The target is a DUF2063 domain-containing protein from Myxococcota.

Target sequence: MATAGNPEAEGLDLPPEQIVELGEATREYVVRALGVELDYTPETLPLLDHYLREARENVRERPELAELLTRSAGAYFGEVVRRTMPCFWRLPSDDAGGWQLCCEEVYLAFNPVAFAWDALFESTDHAGPSSELVLDREDGEALEKRLAALPPVSEDEYWLLATRFEVLEMAADQARQELQRAGLEKVSYGPADYEPAPRPMGQA

Starting minibinder: SETFVEAVVRELRKVAEEMDPENRRRMERVIRVMGEIVGPNNDPRLVAELLRAVLRYQGLNVEVEVDYEGERVKLVWRP

Predicted structure:
Amino acid sequence: MATAGNPEAEGLDLPPEQIVELGEATREYVVRALGVELDYTPETLPLLDHYLREARENVRERPELAELLTRSAGAYFGEVVRRTMPCFWRLPSDDAGGWQLCCEEVYLAFNPVAFAWDALFESTDHAGPSSELVLDREDGEALEKRLAALPPVSEDEYWLLATRFEVLEMAADQARQELQRAGLEKVSYGPADYEPAPRPMGQA
Amino acid sequence: SETFVEAVVRELRKVAEEMDPENRRRMERVIRVMGEIVGPNNDPRLVAELLRAVLRYQGLNVEVEVDYEGERVKLVWRP
Repeated sequence: MATAGNPEAEGLDLPPEQIVELGEATREYVVRALGVELDYTPETLPLLDHYLREARENVRERPELAELLTRSAGAYFGEVVRRTMPCFWRLPSDDAGGWQLCCEEVYLAFNPVAFAWDALFESTDHAGPSSELVLDREDGEALEKRLAALPPVSEDEYWLLATRFEVLEMAADQARQELQRAGLEKVSYGPADYEPAPRPMGQA
Repeated sequence: SETFVEAVVRELRKVAEEMDPENRRRMERVIRVMGEIVGPNNDPRLVAELLRAVLRYQGLNVEVEVDYEGERVKLVWRP
């Protein structure tokens, strides 16, 4: 039986305190700027997307703000994902460029701060980290086919965190289907499974 | 007196009453999110932009028209 409420016994079930603080800071900034309360559900992600759009002019004038805004927004976004599906954070250092949110039930990881960079700049052409998903090559190829079969989204919708969340859900669903087809649906992934080691294509 | 956000929510509920059950559930999520708007100075232009974003996320084709001077909102559902 899991011993809820004991941080040491829960281990991977709790976000790092730094992530909690950054997520709460994002909520405070958005309340102050827009008068809305983000509630860590996917349904309020469009409100965060609007906040990031409004912040772009400030970032153009003061590029150093990009790192500050993306750290906090990325932590918030990662917490929306973690509360929707079983994931744990990996923070190798205080450098947000190396942060990962790693799924427990499928092999899927990503840097939520990178997604915030992409959303803020509407591009991957920025100083931030890569938003490339960590997943098996076959799962990535299947995901691309699945996405190509959907109606196209406009360019300004493509980069939204709300849209990225849907892509992450599809990626997780695709990977789960492959595990079920292979008879491996009971696999559980932990930190050792996401450590950098030489692996076949589809792993970072 | 009724705030602009409260007027928006009232109009959303009127539209929801005409919807099939699935679209009504989506609209109920929109209404919940609009309830997250707090604060005394809700600019109708800002509220309308947020409403459009939230409606789009739910896949609801609802046109939002705002009379800023009269602080009135008109919603047209295009199923």

All structures here are predicted, and every verdict on binding is computed from them rather than measured.

## Candidate 1: positions 54 and 57

Q: On the binder's third helix, V54 grazes target L47, while Y57 rests against target P42, E43, P46 and A162. Say whether V54->L with Y57->F raises predicted binding.

A: It does, and this becomes the parent sequence. L54 packs against target P46 and L47, while F57 keeps the tyrosine's partners and adds E166. A longer aliphatic side chain and a ring without a hydroxyl plausibly suit this largely nonpolar patch, though neither mutation can be credited alone.

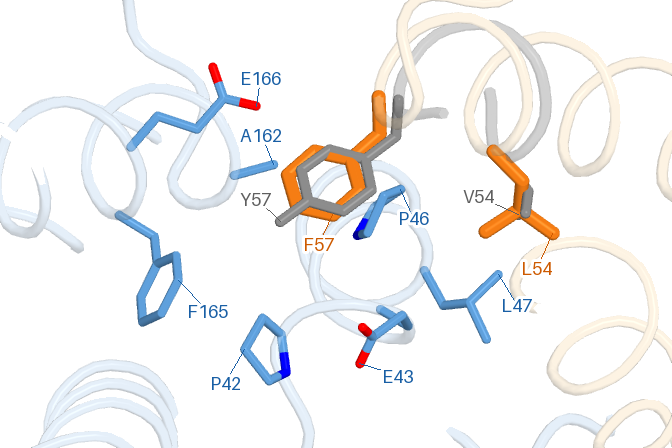
V54->L and Y57->F near target P42, P46, L47 and A162, with old side chains gray, new ones orange and target residues blue. Each close-up shows one of several predicted models, with close polar atoms joined by dashes; the discussion ignores those that don't recur across predictions.

## Candidate 2: position 32

Q: R32, on the binder's second helix, forms salt bridges with target D39 and E43 and a hydrogen bond with T41. Real talk, is R32->N bad news for binding?

A: Yes, predicted binding suffers, so the parent stays. N32 makes no lasting target contact, and binder E36 loses its backbone hydrogen bond to target E37. Asparagine is probably too short, and lacks the charge, to engage these acidic residues.

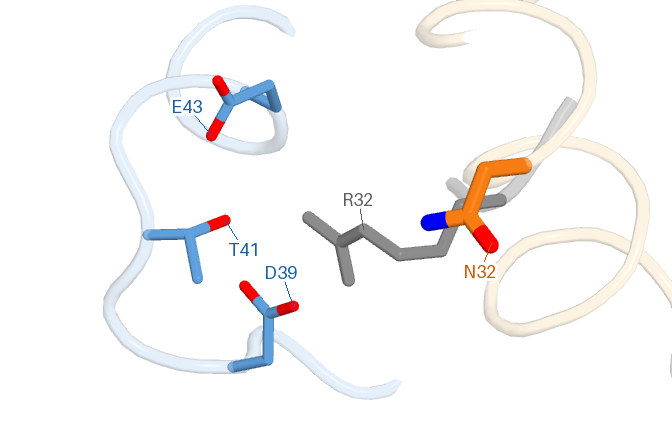
R32->N beside target D39, T41 and E43.

## Candidate 3: position 50

Q: L50, on the binder's third helix, lies against target L47 and H50. Does L50->Y impair binding?

A: No, predicted binding is left about intact, and the parent is kept. Y50 retains both partners, reaches target V36 and hydrogen-bonds to the backbone of target L34. Binder V33 loses touch with target L47, however, so the gains and the loss may cancel.

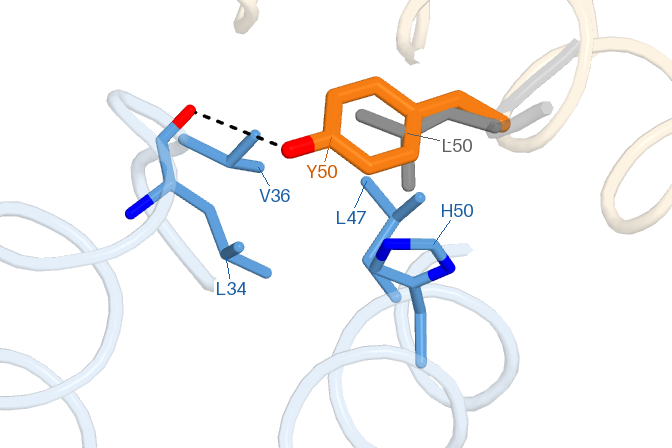
L50->Y among target L34, V36, L47 and H50.

## Candidate 4: position 57

Q: Binder F57 nestles among target P42, E43, P46, A162 and E166. Would F57->L likely compromise the binder's hold?

A: Yes, the predicted hold weakens sharply, and the mutation is dropped. The model can no longer place the binder reliably. Leucine is hydrophobic too, so the site seems to need the broad, flat ring that phenylalanine and tyrosine share.

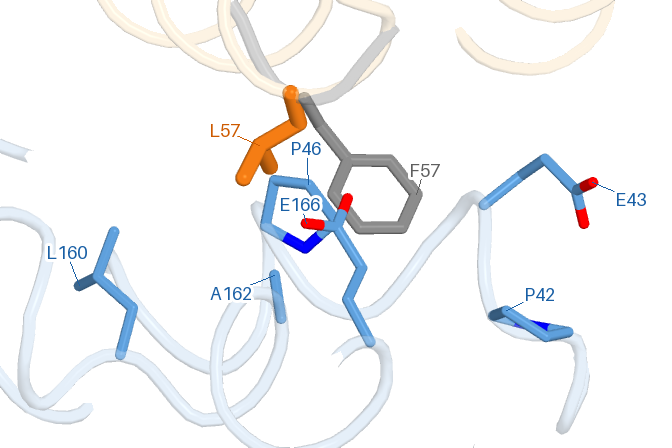
F57->L, laid onto the parent's pose, near target P42, E43, P46, A162 and E166.

## Candidate 5: position 32

Q: Binder R32 pairs with target D39 and E43 and hydrogen-bonds to T41. True or false: R32->W makes a weaker binder.

A: True, it is predicted to be weaker, and the parent stands. W32 only brushes target D39 and T41, and extra packing by binder I37 and V38 does not compensate. With both a small and a bulky neutral replacement faring worse, arginine's charge and hydrogen bonding probably matter more than size.

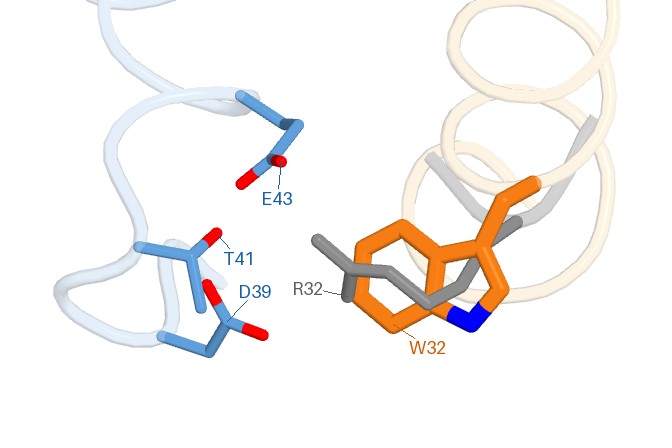
R32->W beside target D39, T41 and E43.

## Candidate 6: position 29

Q: R29, on the binder's second helix, leans on target E43. Say whether R29->Y raises predicted binding.

A: It doesn't; it lowers it greatly, and the parent is unchanged. No trustworthy arrangement of the complex emerges. A flexible, positive side chain may suit this acidic area better than a rigid ring, although the old contact alone hardly explains so large a fall.

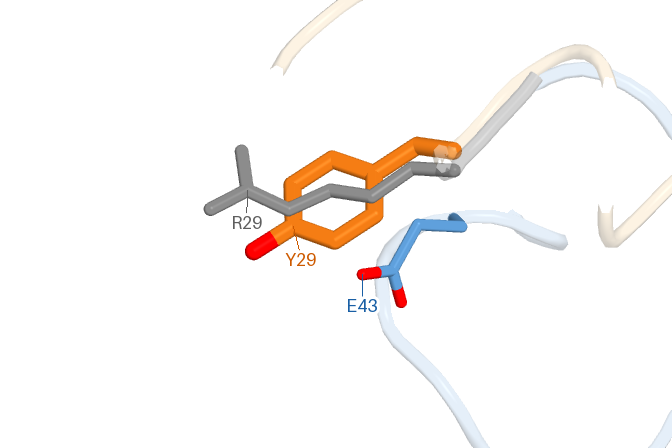
R29->Y next to target E43.

## Candidate 7: positions 37 and 54

Q: Binder I37, at the end of the second helix, touches target V36, and binder L54 covers target P46 and L47. Real talk, is I37->F with L54->K bad news?

A: Yes, predicted binding suffers badly, and both are discarded. The binder's position becomes uncertain. Lysine may bury a charge against nonpolar residues, or phenylalanine may crowd the target's loop; the pair cannot tell us which.

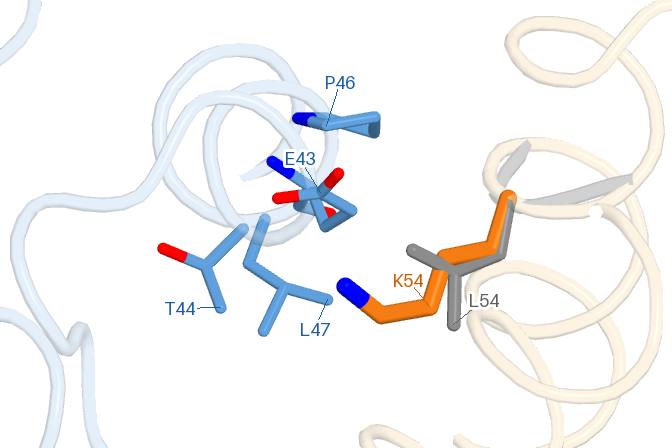
L54->K, laid onto the parent's pose, near target E43, T44, P46 and L47.

## Candidate 8: position 53

Q: A53, on the binder's third helix, makes only glancing contact with target P46. Does A53->S impair binding?

A: No, it improves predicted binding and gives a new parent sequence. S53 still just skims target P46. Elsewhere, binder I37 gains contact with target D39, while several interactions disappear, including the salt bridge from binder R32 to target E43. These contacts do not explain the improvement.

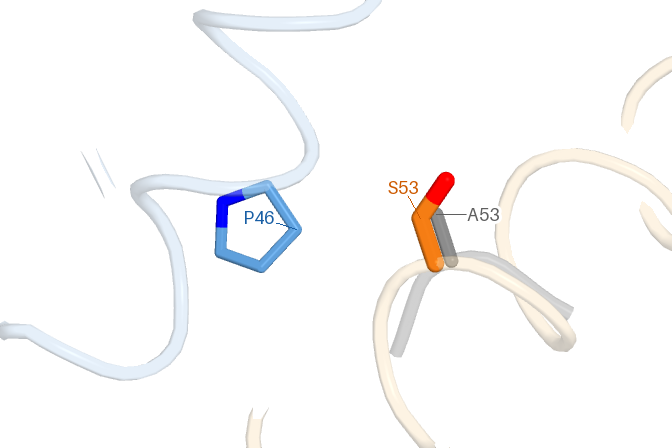
A53->S next to target P46.

## Candidate 9: positions 32 and 54

Q: Binder R32 now engages target D39 and T41, and binder L54 sits on target P46 and L47. Would R32->Y with L54->Y likely compromise the hold?

A: Yes, severely in the prediction, so neither is kept. The model finds no dependable binding position. Removing R32 has been costly before, and tyrosine may be too bulky at 54, but their shares cannot be separated.

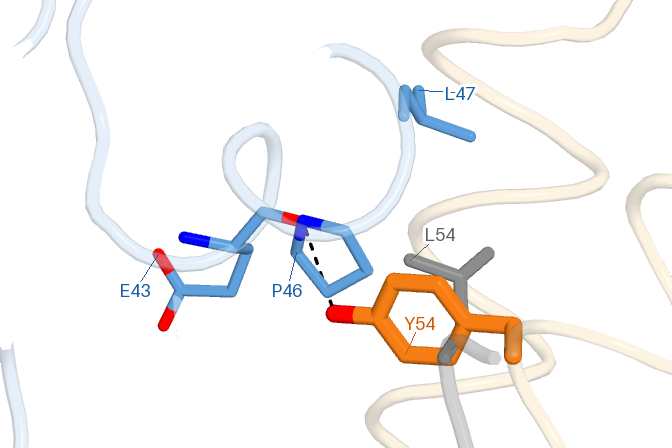
L54->Y near target E43, P46 and L47.

## Candidate 10: position 37

Q: In the current parent, binder I37 packs against target D39 and T44. True or false: I37->K makes a weaker binder.

A: False, it is predicted to be much stronger and takes over as the parent sequence. K37 forms a salt bridge with target D39, lies along target E37 and shares a backbone hydrogen bond with it. In the adjoining binder loop, G39 and N42 gain hydrogen bonds to the backbone of target G35.

Lysine probably complements this acidic loop and helps the backbones line up. That appears to outweigh the packing lost between binder L46 and target L34, and between binder L54 and target L47.

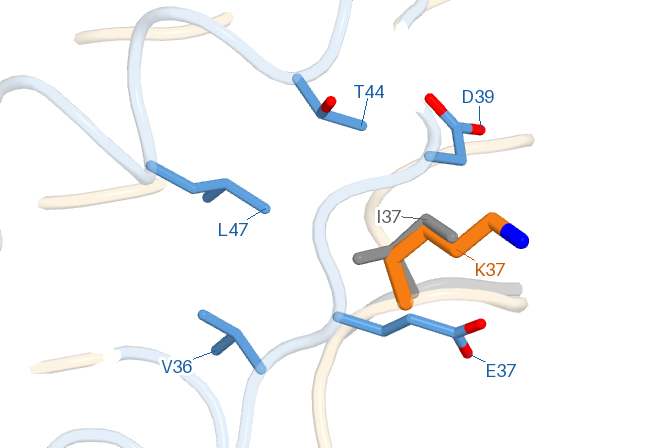
I37->K near target V36, E37, D39 and T44.

## Candidate 11: positions 29 and 53

Q: Binder R29 rests on target E43, and binder S53 grazes target P46. Say whether R29->Y with S53->W raises predicted binding.

A: It doesn't; it lowers it steeply, and the parent remains. Y29 hydrogen-bonds to the backbone of target E43. W53 does likewise with target P46 and packs against target H50, R53 and L160. Yet binder R32 trades its links to target D39 and T41 for a salt bridge to E43, suggesting that the rings shift the binder. R29->Y fared poorly alone, so tryptophan need not be the cause.

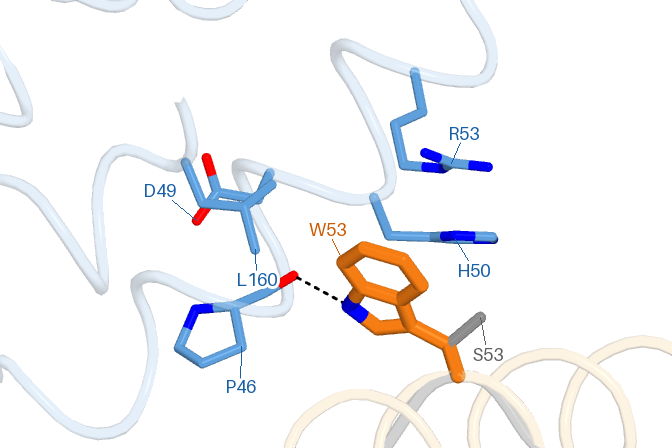
S53->W, with the parent laid onto the new pose, near target P46, H50, R53 and L160.

## Candidate 12: positions 46 and 49

Q: On the binder's third helix, L46 and E49 both touch target H50, and E49 now has a salt bridge to target R53. Real talk, is L46->I with E49->Q bad news?

A: Yes, predicted binding drops, and both are set aside. I46 leaves target H50 and only brushes L34. Q49 hydrogen-bonds to target H50 but, being neutral, loses the salt bridge. Either loss could be responsible.

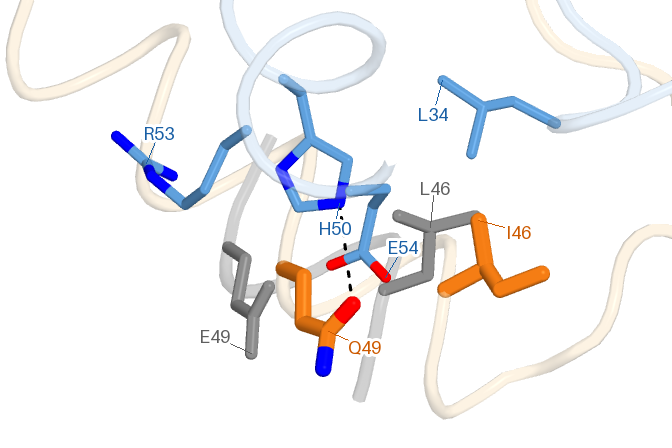
L46->I and E49->Q near target L34, H50, R53 and E54.

## Candidate 13: position 46

Q: Binder L46 packs against target H50. Does L46->V impair binding?

A: Yes, predicted binding is impaired, so leucine stays. V46 has no consistent contact with the target. Valine, like isoleucine, branches close to the backbone, and leucine's shape probably reaches the histidine better while also favoring the helix.

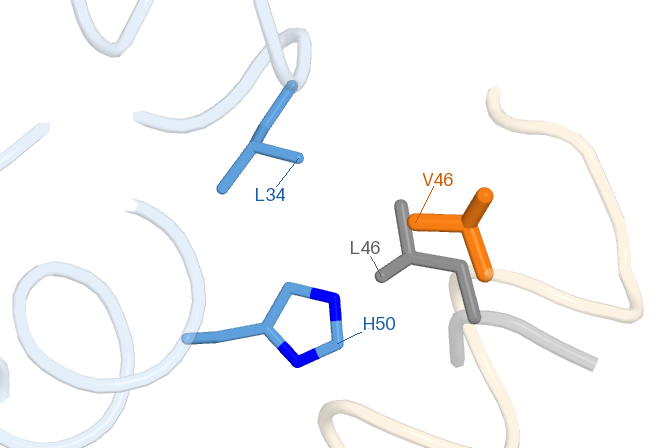
L46->V near target L34 and H50.

## Candidate 14: positions 28 and 54

Q: E28, on the binder's second helix, has no regular target partner, while binder L54 touches target P46. Would E28->F with L54->V likely compromise the hold?

A: Unlikely; the predicted hold stays about the same, and the parent is retained. F28 also stays clear of the target, and V54 keeps the contact with P46. In this setting, either aliphatic residue seems adequate at 54.

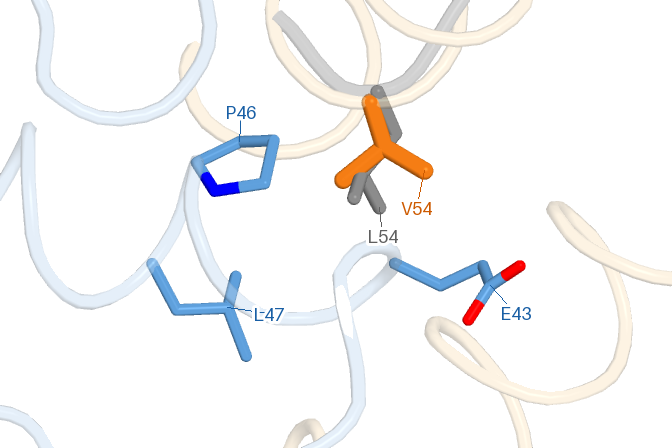
L54->V near target E43, P46 and L47.

## Candidate 15: positions 33 and 56

Q: V33, on the binder's second helix, meets target E43 and T44, and R56, on the third, forms a salt bridge with target E157. True or false: V33->I with R56->K makes a weaker binder.

A: True, it is predicted to be far weaker, and neither is adopted. Both new residues keep the old contacts, though binder R32 loses its hydrogen bond to target T41. Isoleucine might nudge the helix, or lysine might pair less well, but the contacts do not account for so large a drop.

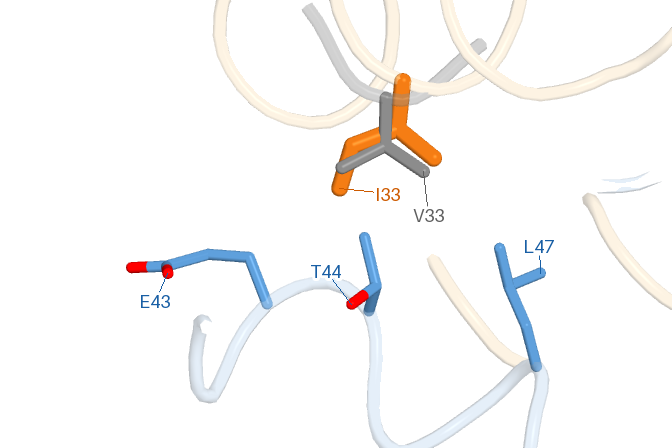
V33->I near target E43, T44 and L47.

## The resulting design

Candidate 10 is the best overall, carrying I37->K, A53->S, V54->L and Y57->F. Its interface is modelled with confidence, and its predicted binding is far better than that of the starting design.

Final sequence: SETFVEAVVRELRKVAEEMDPENRRRMERVIRVMGEKVGPNNDPRLVAELLRSLLRFQGLNVEVEVDYEGERVKLVWRP

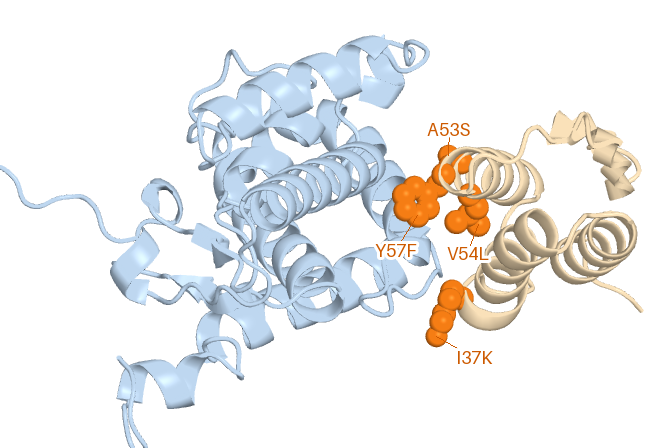
The whole final complex, with the target pale blue, the binder pale orange and side chains that differ from the start as orange spheres.

## What this target wants

The predictions favor positive side chains facing the target's acidic stretch from E37 to E43: lysine at binder 37 and arginine at 32 and 29. Backbone hydrogen bonds to target G35 and E37 accompany them, and binder V33 packs on target E43 and T44.

On the binder's third helix, they favor an aromatic ring at 57 against target P42, P46 and A162, leucine at 46 against target H50, and leucine or tyrosine at 50. Leucine or valine suits binder 54, and serine edges out alanine at 53 for unclear reasons. Binder E49 and R56 supply salt bridges to target R53 and E157, though neither is tested alone.

The predictions argue against neutral replacements at binder 32, tyrosine at 29, leucine at 57 and valine at 46. Lysine or tyrosine at 54, phenylalanine at 37, tryptophan at 53 and the mild-looking V33->I and R56->K also call for caution, although they fare poorly only in pairs that leave the cause open.